Designing a minibinder against a MORN repeat variant

The target was a MORN repeat variant from Micromonospora pattaloongensis, possibly a single domain of a larger protein.

Target sequence: MRIEFDDLGWDDAQRAVTADGPVTGEVAEHDGNGKTVALISYQGGFKHGREQRYFPDGTLRYQGEWTHGRGVGVHQAWYASGQLKEERHYSETGRLIQVRRWAEDGTAIGRQRPRPSP

The binder began as a helical miniprotein of 92 residues.

Starting design: MSEEEEEKIEKLIEELEETLKELRKAIKKVKDPKEKARLLKKYIEEGERLVEIIKRYLKEGGGEANDPHYANMLEVTSSRVKLAKKALAALQ

The two are predicted to dock like this:
Amino acid sequence: MRIEFDDLGWDDAQRAVTADGPVTGEVAEHDGNGKTVALISYQGGFKHGREQRYFPDGTLRYQGEWTHGRGVGVHQAWYASGQLKEERHYSETGRLIQVRRWAEDGTAIGRQRPRPSP
Amino acid sequence: MSEEEEEKIEKLIEELEETLKELRKAIKKVKDPKEKARLLKKYIEEGERLVEIIKRYLKEGGGEANDPHYANMLEVTSSRVKLAKKALAALQ
């Protein structure tokens, strides 16, 4: 079952809700031309599973994973050209482990290793 | 961006989130349509301020500032502001 993002409400616990209560399932967001710009999996009103976002031409802009509202695993963002722009790796508890960034020409930029925990 | 600057901005985001939470509570309790409209206008103002601060933080963020927690907060806050605008229009 696919739910439209603009039909969501938010309760006091910041859960995504509809008239049927907290959302479980895939939520889609569309632009003014009806093109899909996001597909987001929810469970019990929180992001859980995969999130994908798209440029207007349909190429992947962003992809990441969630566990009960917490970003986990690998999150990636691309330039509109298709070149990988940023890759972030999070632990199962949502702690940032590593960030990698690239310029549009594919040249590595900035820090390529995460800062150690305090 | 320095670690100190990141902490200050993160604290500001936290404070604005708390302000918005208190406004939601007040809006829920108020019965007078004029007072409700006033509170909704304030909510929209503060919510748009928070949206801009988070956008800047994510765009300009030093290293670790660009995590999905803040991206998600941006999305939810933007959605709540849109809903508040609809609620305000329904009162006028």

The site lay largely on the target's strands, with aromatic residues such as W10 and Y90 set among charged ones such as K47, R53, E86 and R88. The binder met it mainly through helix 3, with the preceding loop and part of helix 1 nearby. All structures and outcomes here were computed, not measured. Each round edited the current lead, initially the starting design, and was compared with it.

1. The binder edits D67->S, P68->A, N72->G and R80->V, all in helix 3, gave a large predicted loss. D67 had rested against target R88, P68 against target W66, H75 and Y90, N72 against target K47, and R80 against target W10. The variant could not be placed reliably. Shrinking all four side chains probably removed too much contact surface, and glycine may also have loosened the helix.

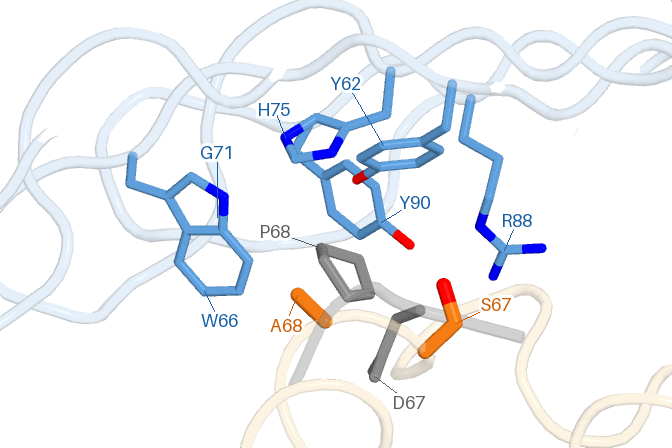
P68->A and D67->S, overlaid on the earlier pose near target W66, H75, R88 and Y90, with old side chains gray, new ones orange and target residues blue. In every panel, a dashed line is a polar contact in that particular model; a bond that most other predictions lack is treated as absent in the text.

2. E17->K in helix 1 and E75->A in helix 3 were predicted to be severely damaging. E17 had only grazed target Q14, whereas E75 had lain against target F5 and formed salt bridges with target K47 and R53. No dependable pose emerged. Alanine cannot make those bridges, so it was the likelier cause, although the edits were not separated.

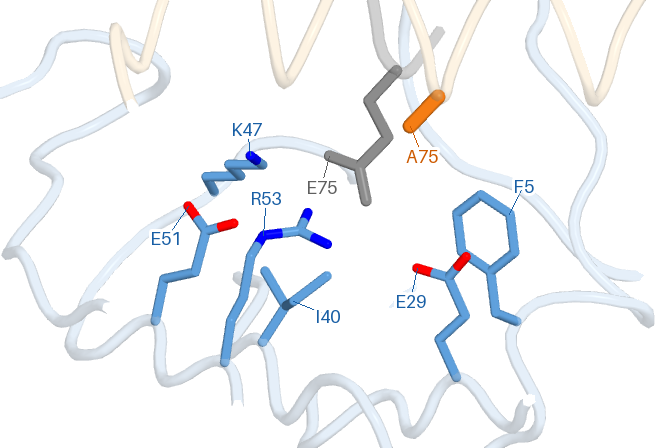
E75->A beside target F5, E29, K47, E51 and R53.

3. A predicted loss followed N66->Y in the loop and K86->Y in helix 3. Binder N66 had only skimmed target E86 and R88, and binder K86 had no consistent partner. The variant's placement was uncertain, and such sparse contacts did not explain the result.

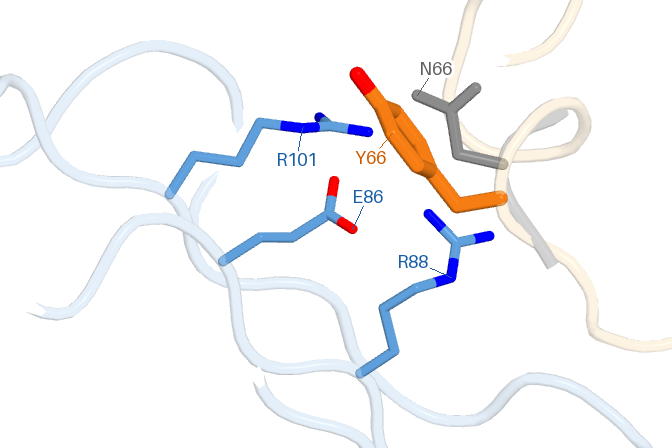
N66->Y, overlaid on the earlier pose near target E86, R88 and R101.

4. Pairing E64->Q in the loop with N72->A in helix 3 was predicted to be damaging. E64 had been at the fringe of target R88 and P114, while N72 had hydrogen-bonded to target K47. The pose became unreliable, perhaps in part because alanine has no side-chain group to accept that bond.

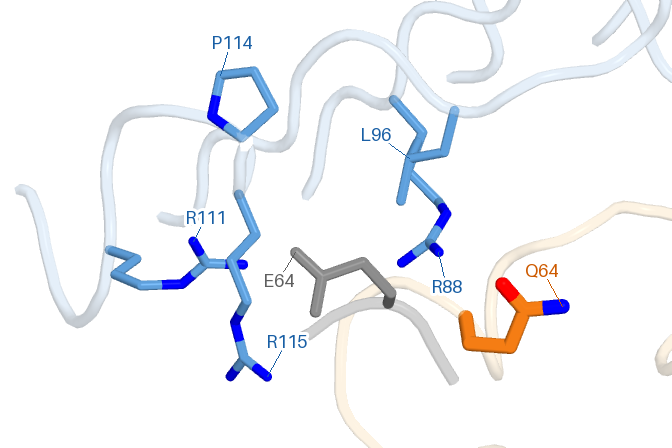
E64->Q, overlaid on the earlier pose near target R88, P114 and R115.

5. E64->Q, this time with N72->D, also produced a predicted loss. Aspartate might have been expected to pair with target K47 as asparagine had, yet no trustworthy pose was found. Because this round and the previous one shared E64->Q, neither established how much position 72 mattered by itself.

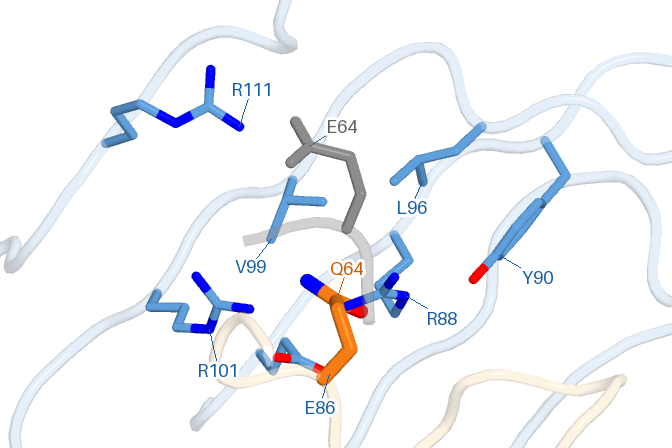
E64->Q, overlaid on the earlier pose near target E86, R88 and R101.

6. The helix 3 edits P68->S and R80->I were predicted to be damaging. The proline ring had nestled among target W66, H75 and Y90, and the arginine had lain along target W10 while hydrogen-bonding to the backbone of target D11. With no settled pose, the cause could only be inferred: serine offers little nonpolar surface to aromatic rings, and isoleucine's side chain cannot donate a hydrogen bond.

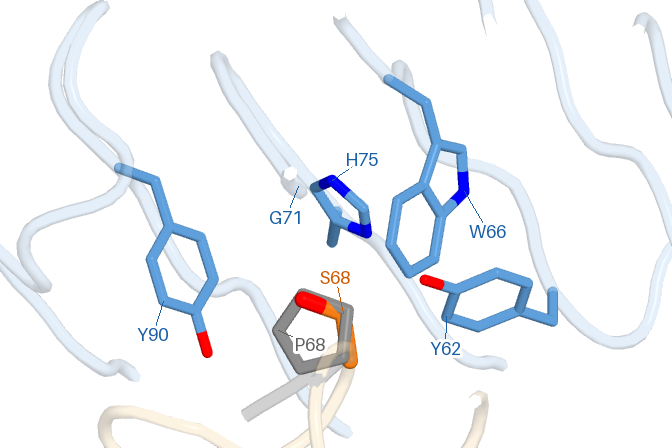
P68->S, overlaid on the earlier pose near target W66, H75 and Y90.

7. G63->Q and N66->V in the loop, with R80->W and L83->M in helix 3, led to a predicted loss. Only R80 had made substantial contacts, with target W10 and D11; the other three had merely brushed the target. The binder could not be positioned with confidence. Tryptophan may have been a poor substitute for arginine's long, flexible reach, but any of the four edits could have contributed.

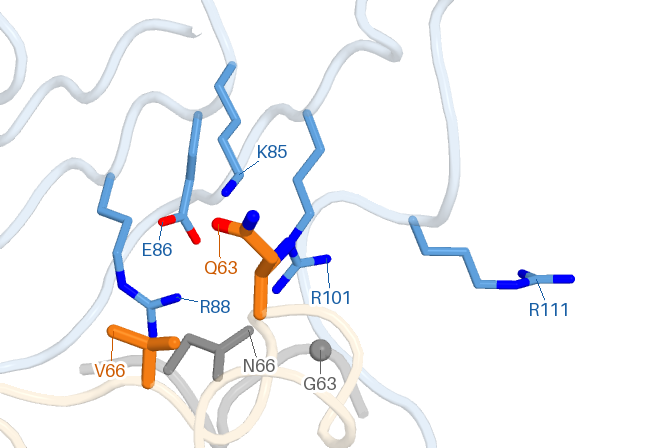
N66->V and G63->Q near target E86, R88 and R101.

8. A65->E in the loop and V76->I in helix 3 gave a large predicted gain, and this variant became the current lead. A65 had lacked a regular partner, but the glutamate formed a salt bridge with target K85. Isoleucine kept valine's contact with target W10, and its extra carbon may have fitted the ring more closely. Elsewhere, binder E6 paired with target R115 and binder Y70 met target P118. Neither edit could be credited alone.

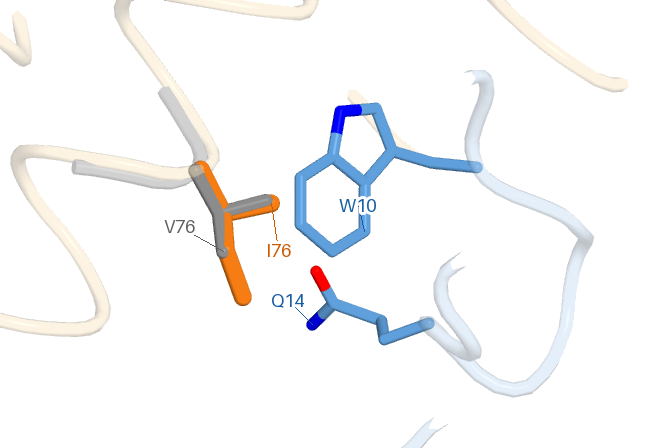
V76->I beside target W10 and Q14.

9. Four edits in helix 3, P68->Y, N72->S, E75->Y and L83->F, were predicted to be highly damaging. They replaced the proline among the target's aromatic rings, the asparagine against target K47 and W66, the glutamate bridging target K47 and R53, and a peripheral leucine. No credible pose remained, plausibly because the new rings crowded the interface while the salt bridges disappeared.

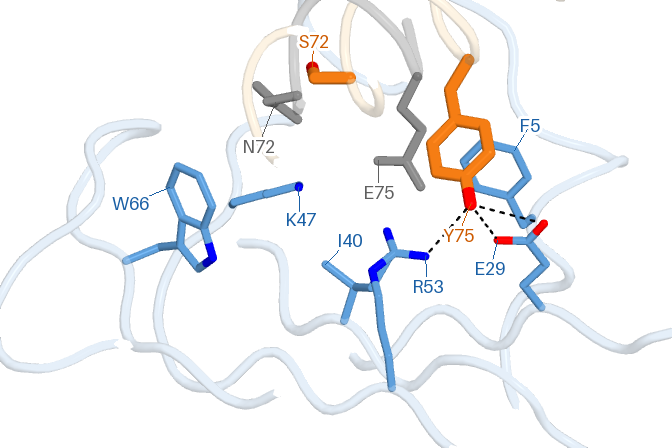
E75->Y and N72->S near target F5, K47, R53 and W66.

10. The combination of E17->R, E64->F, E65->L and S79->V brought a large predicted loss. E17 was marginal, but in the current lead loop residue E64 had bridged target R88 and R101, and its neighbor E65 had bridged target K85. In helix 3, S79 had touched target F5 and W10 and hydrogen-bonded to the latter. Placement was again doubtful, possibly because nonpolar side chains replaced so many polar partners at once.

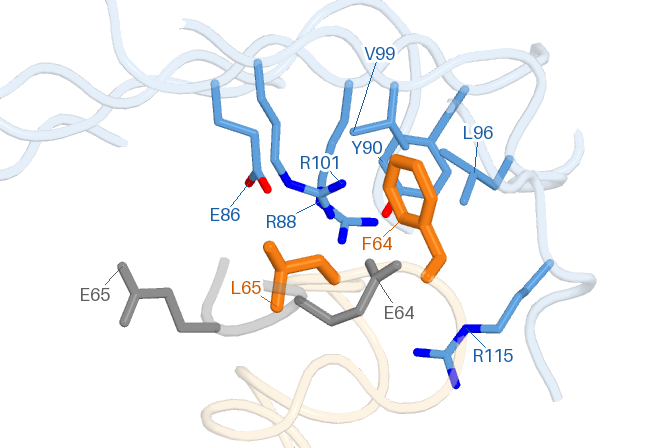
E64->F and E65->L, overlaid on the earlier pose near target E86, R88 and R101.

11. D67->E and R80->F in helix 3 were predicted to be strongly damaging. The longer acid gained a salt bridge with target R88 but came close to the like charge of target E86. Phenylalanine still lay against target W10, without arginine's bond to the backbone of target D11. The pose shifted: binder E17 gained a hydrogen bond to target Q14, while binder K28, E65 and N66 lost their contacts with target D12, K85 and Y62, respectively. The new contacts apparently did not make up for these costs.

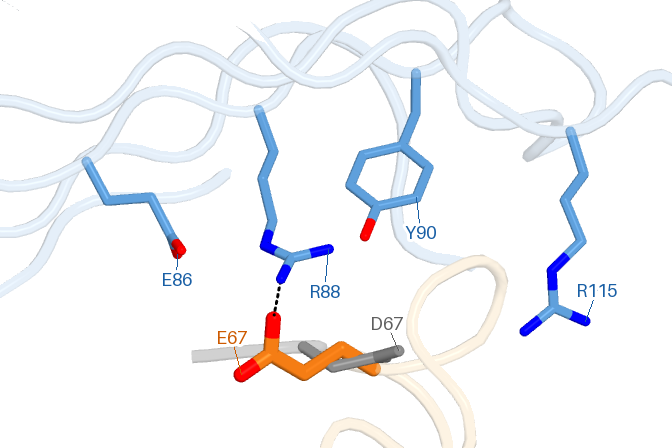
D67->E near target E86, R88 and Y90.

12. With E75->K and K86->Q in helix 3, the predicted loss was large. Binder K86 had hardly reached target D6, but E75 had paired with target K47 and R53. The variant had no reliable pose. Although the acidic target residues E29 and E51 were also close, the result suggested that the basic pair set the charge preference at position 75.

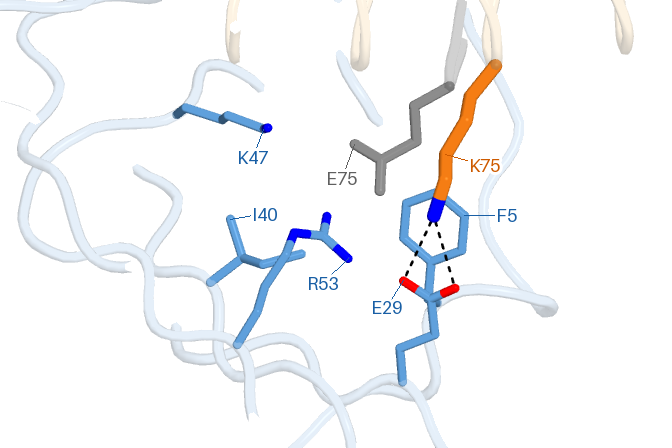
E75->K beside target F5, E29, K47 and R53.

13. E10->Y and K28->H in helix 1, with P68->M and I76->L in helix 3, were predicted to be very damaging. Binder E10 and K28 had formed salt bridges with target R115 and D12, which tyrosine and a mostly neutral histidine would be unlikely to preserve. P68 and I76 had both fitted against target aromatic rings. Without a dependable pose, lost charge could not be distinguished from altered shape.

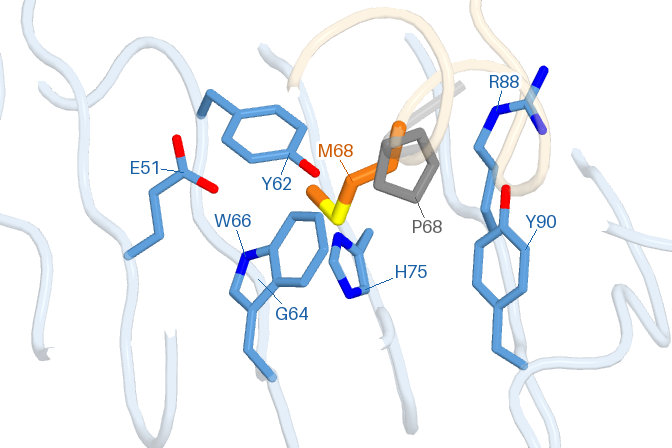
P68->M, overlaid on the earlier pose near target W66, H75 and Y90.

14. E64->R in the loop and K86->R in helix 3 were predicted to be advantageous, and both passed into the current lead. Position 64 gave up its salt bridges and only grazed target R88 and R101, while position 86 stayed at the edge of target D6. Binder D67 gained a salt bridge with target R88, but binder E6 and Y70 lost their contacts with target R115 and P118. These changes did not readily explain the gain.

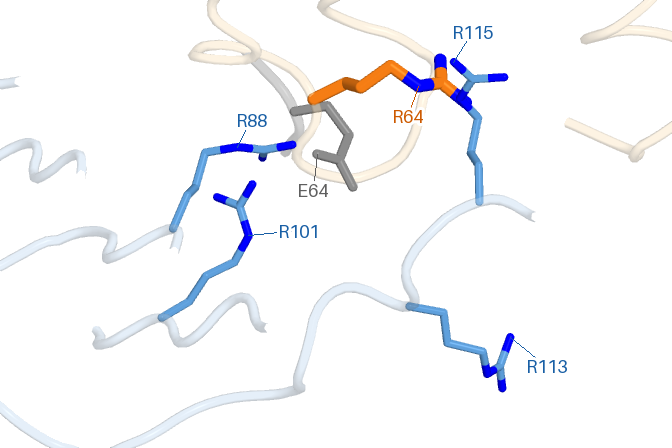
E64->R near target R88 and R101.

15. G62->Q in the loop, with R80->L, K82->R and L83->K in helix 3, resulted in a predicted loss. Q62 came just within reach of target R101, R82 kept the salt bridge with target D6, and K83 added hydrogen bonds to the backbone of target D6 and L8. Leucine at 80 retained contact with target W10 but lost arginine's bonds to target D11 and Q14. That may have outweighed the additions, including new bonds from helix 1, particularly as binder E65 also approached the like charge of target E86.

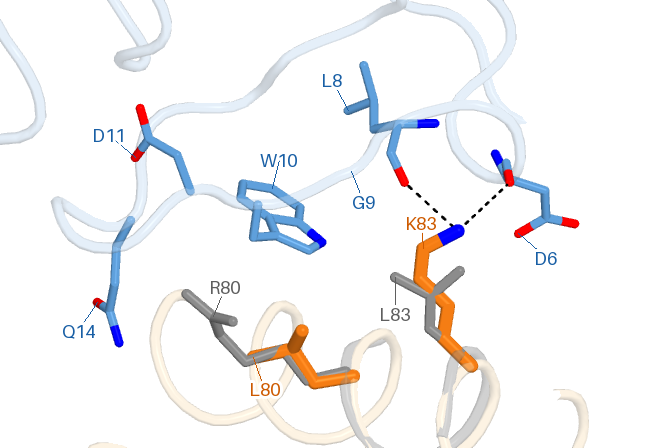
R80->L and L83->K near target D6, L8, W10, D11 and Q14.

16. K28->R, R64->E, D67->K and M73->L together were predicted to be advantageous, making this variant the current lead. In helix 1, R28 preserved the salt bridge with target D12. The restored loop glutamate bridged target R88 and R101 and made a backbone hydrogen bond to that R88. In helix 3, K67 traded aspartate's bridge to target R88 for one to target E86, still lying against the arginine despite their like charges, and L73 lightly touched target Q14. As the pose shifted, binder I76 reached target Q14 and binder R86 bonded to the backbone of target D6, while binder G63 and N66 lost contacts. Complementary charges at 64 and 67 may have helped, but no edit was isolated.

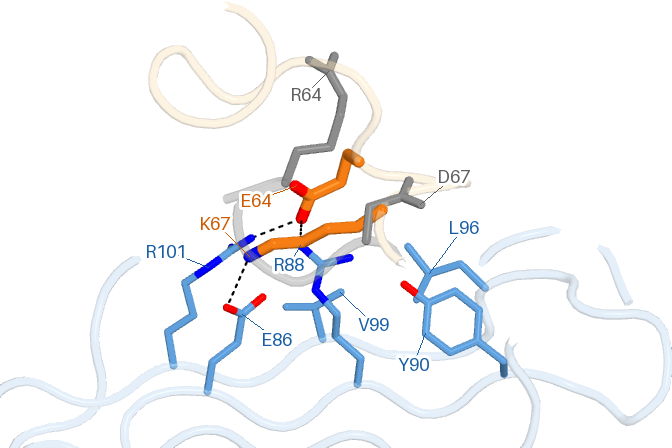
R64->E and D67->K near target E86, R88 and R101, with the two binders superimposed.

The round 16 variant was the best overall, with a large predicted gain over the start and a confidently modelled interface. It carried K28->R, A65->E, D67->K, M73->L, V76->I and K86->R.

Final design: MSEEEEEKIEKLIEELEETLKELRKAIRKVKDPKEKARLLKKYIEEGERLVEIIKRYLKEGGGEENKPHYANLLEITSSRVKLAKRALAALQ

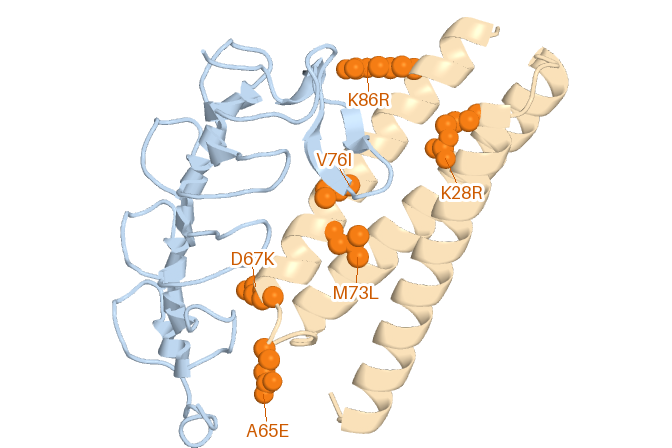
The final complex, with the target pale blue, the binder pale orange and side chains that differ from the start as orange spheres.

Overall, the predictions favored a helix 3 that matched the target's aromatic patches and the charges around them. On the binder, that meant a compact proline at 68 against target W66, H75 and Y90, asparagine at 72 for target K47, and glutamate at 75 for target K47 and R53. Around target W10, they favored a branched nonpolar isoleucine at 76, a small hydrogen-bonding serine at 79, and an arginine at 80 that also reached the target backbone.

At the edges, the favored design placed basic residues at 28, 82 and 86 toward target D12 and D6, and kept the glutamate introduced at 65. It set an acid at 64 and a base at 67 opposite target R88, R101 and E86, although the reverse arrangement had also appeared in a lead. The predictions argued against removing or reversing the charge at 75, replacing P68, or putting a hydrophobic residue at 80. Since every round combined edits, these preferences remained inferences from recurring patterns.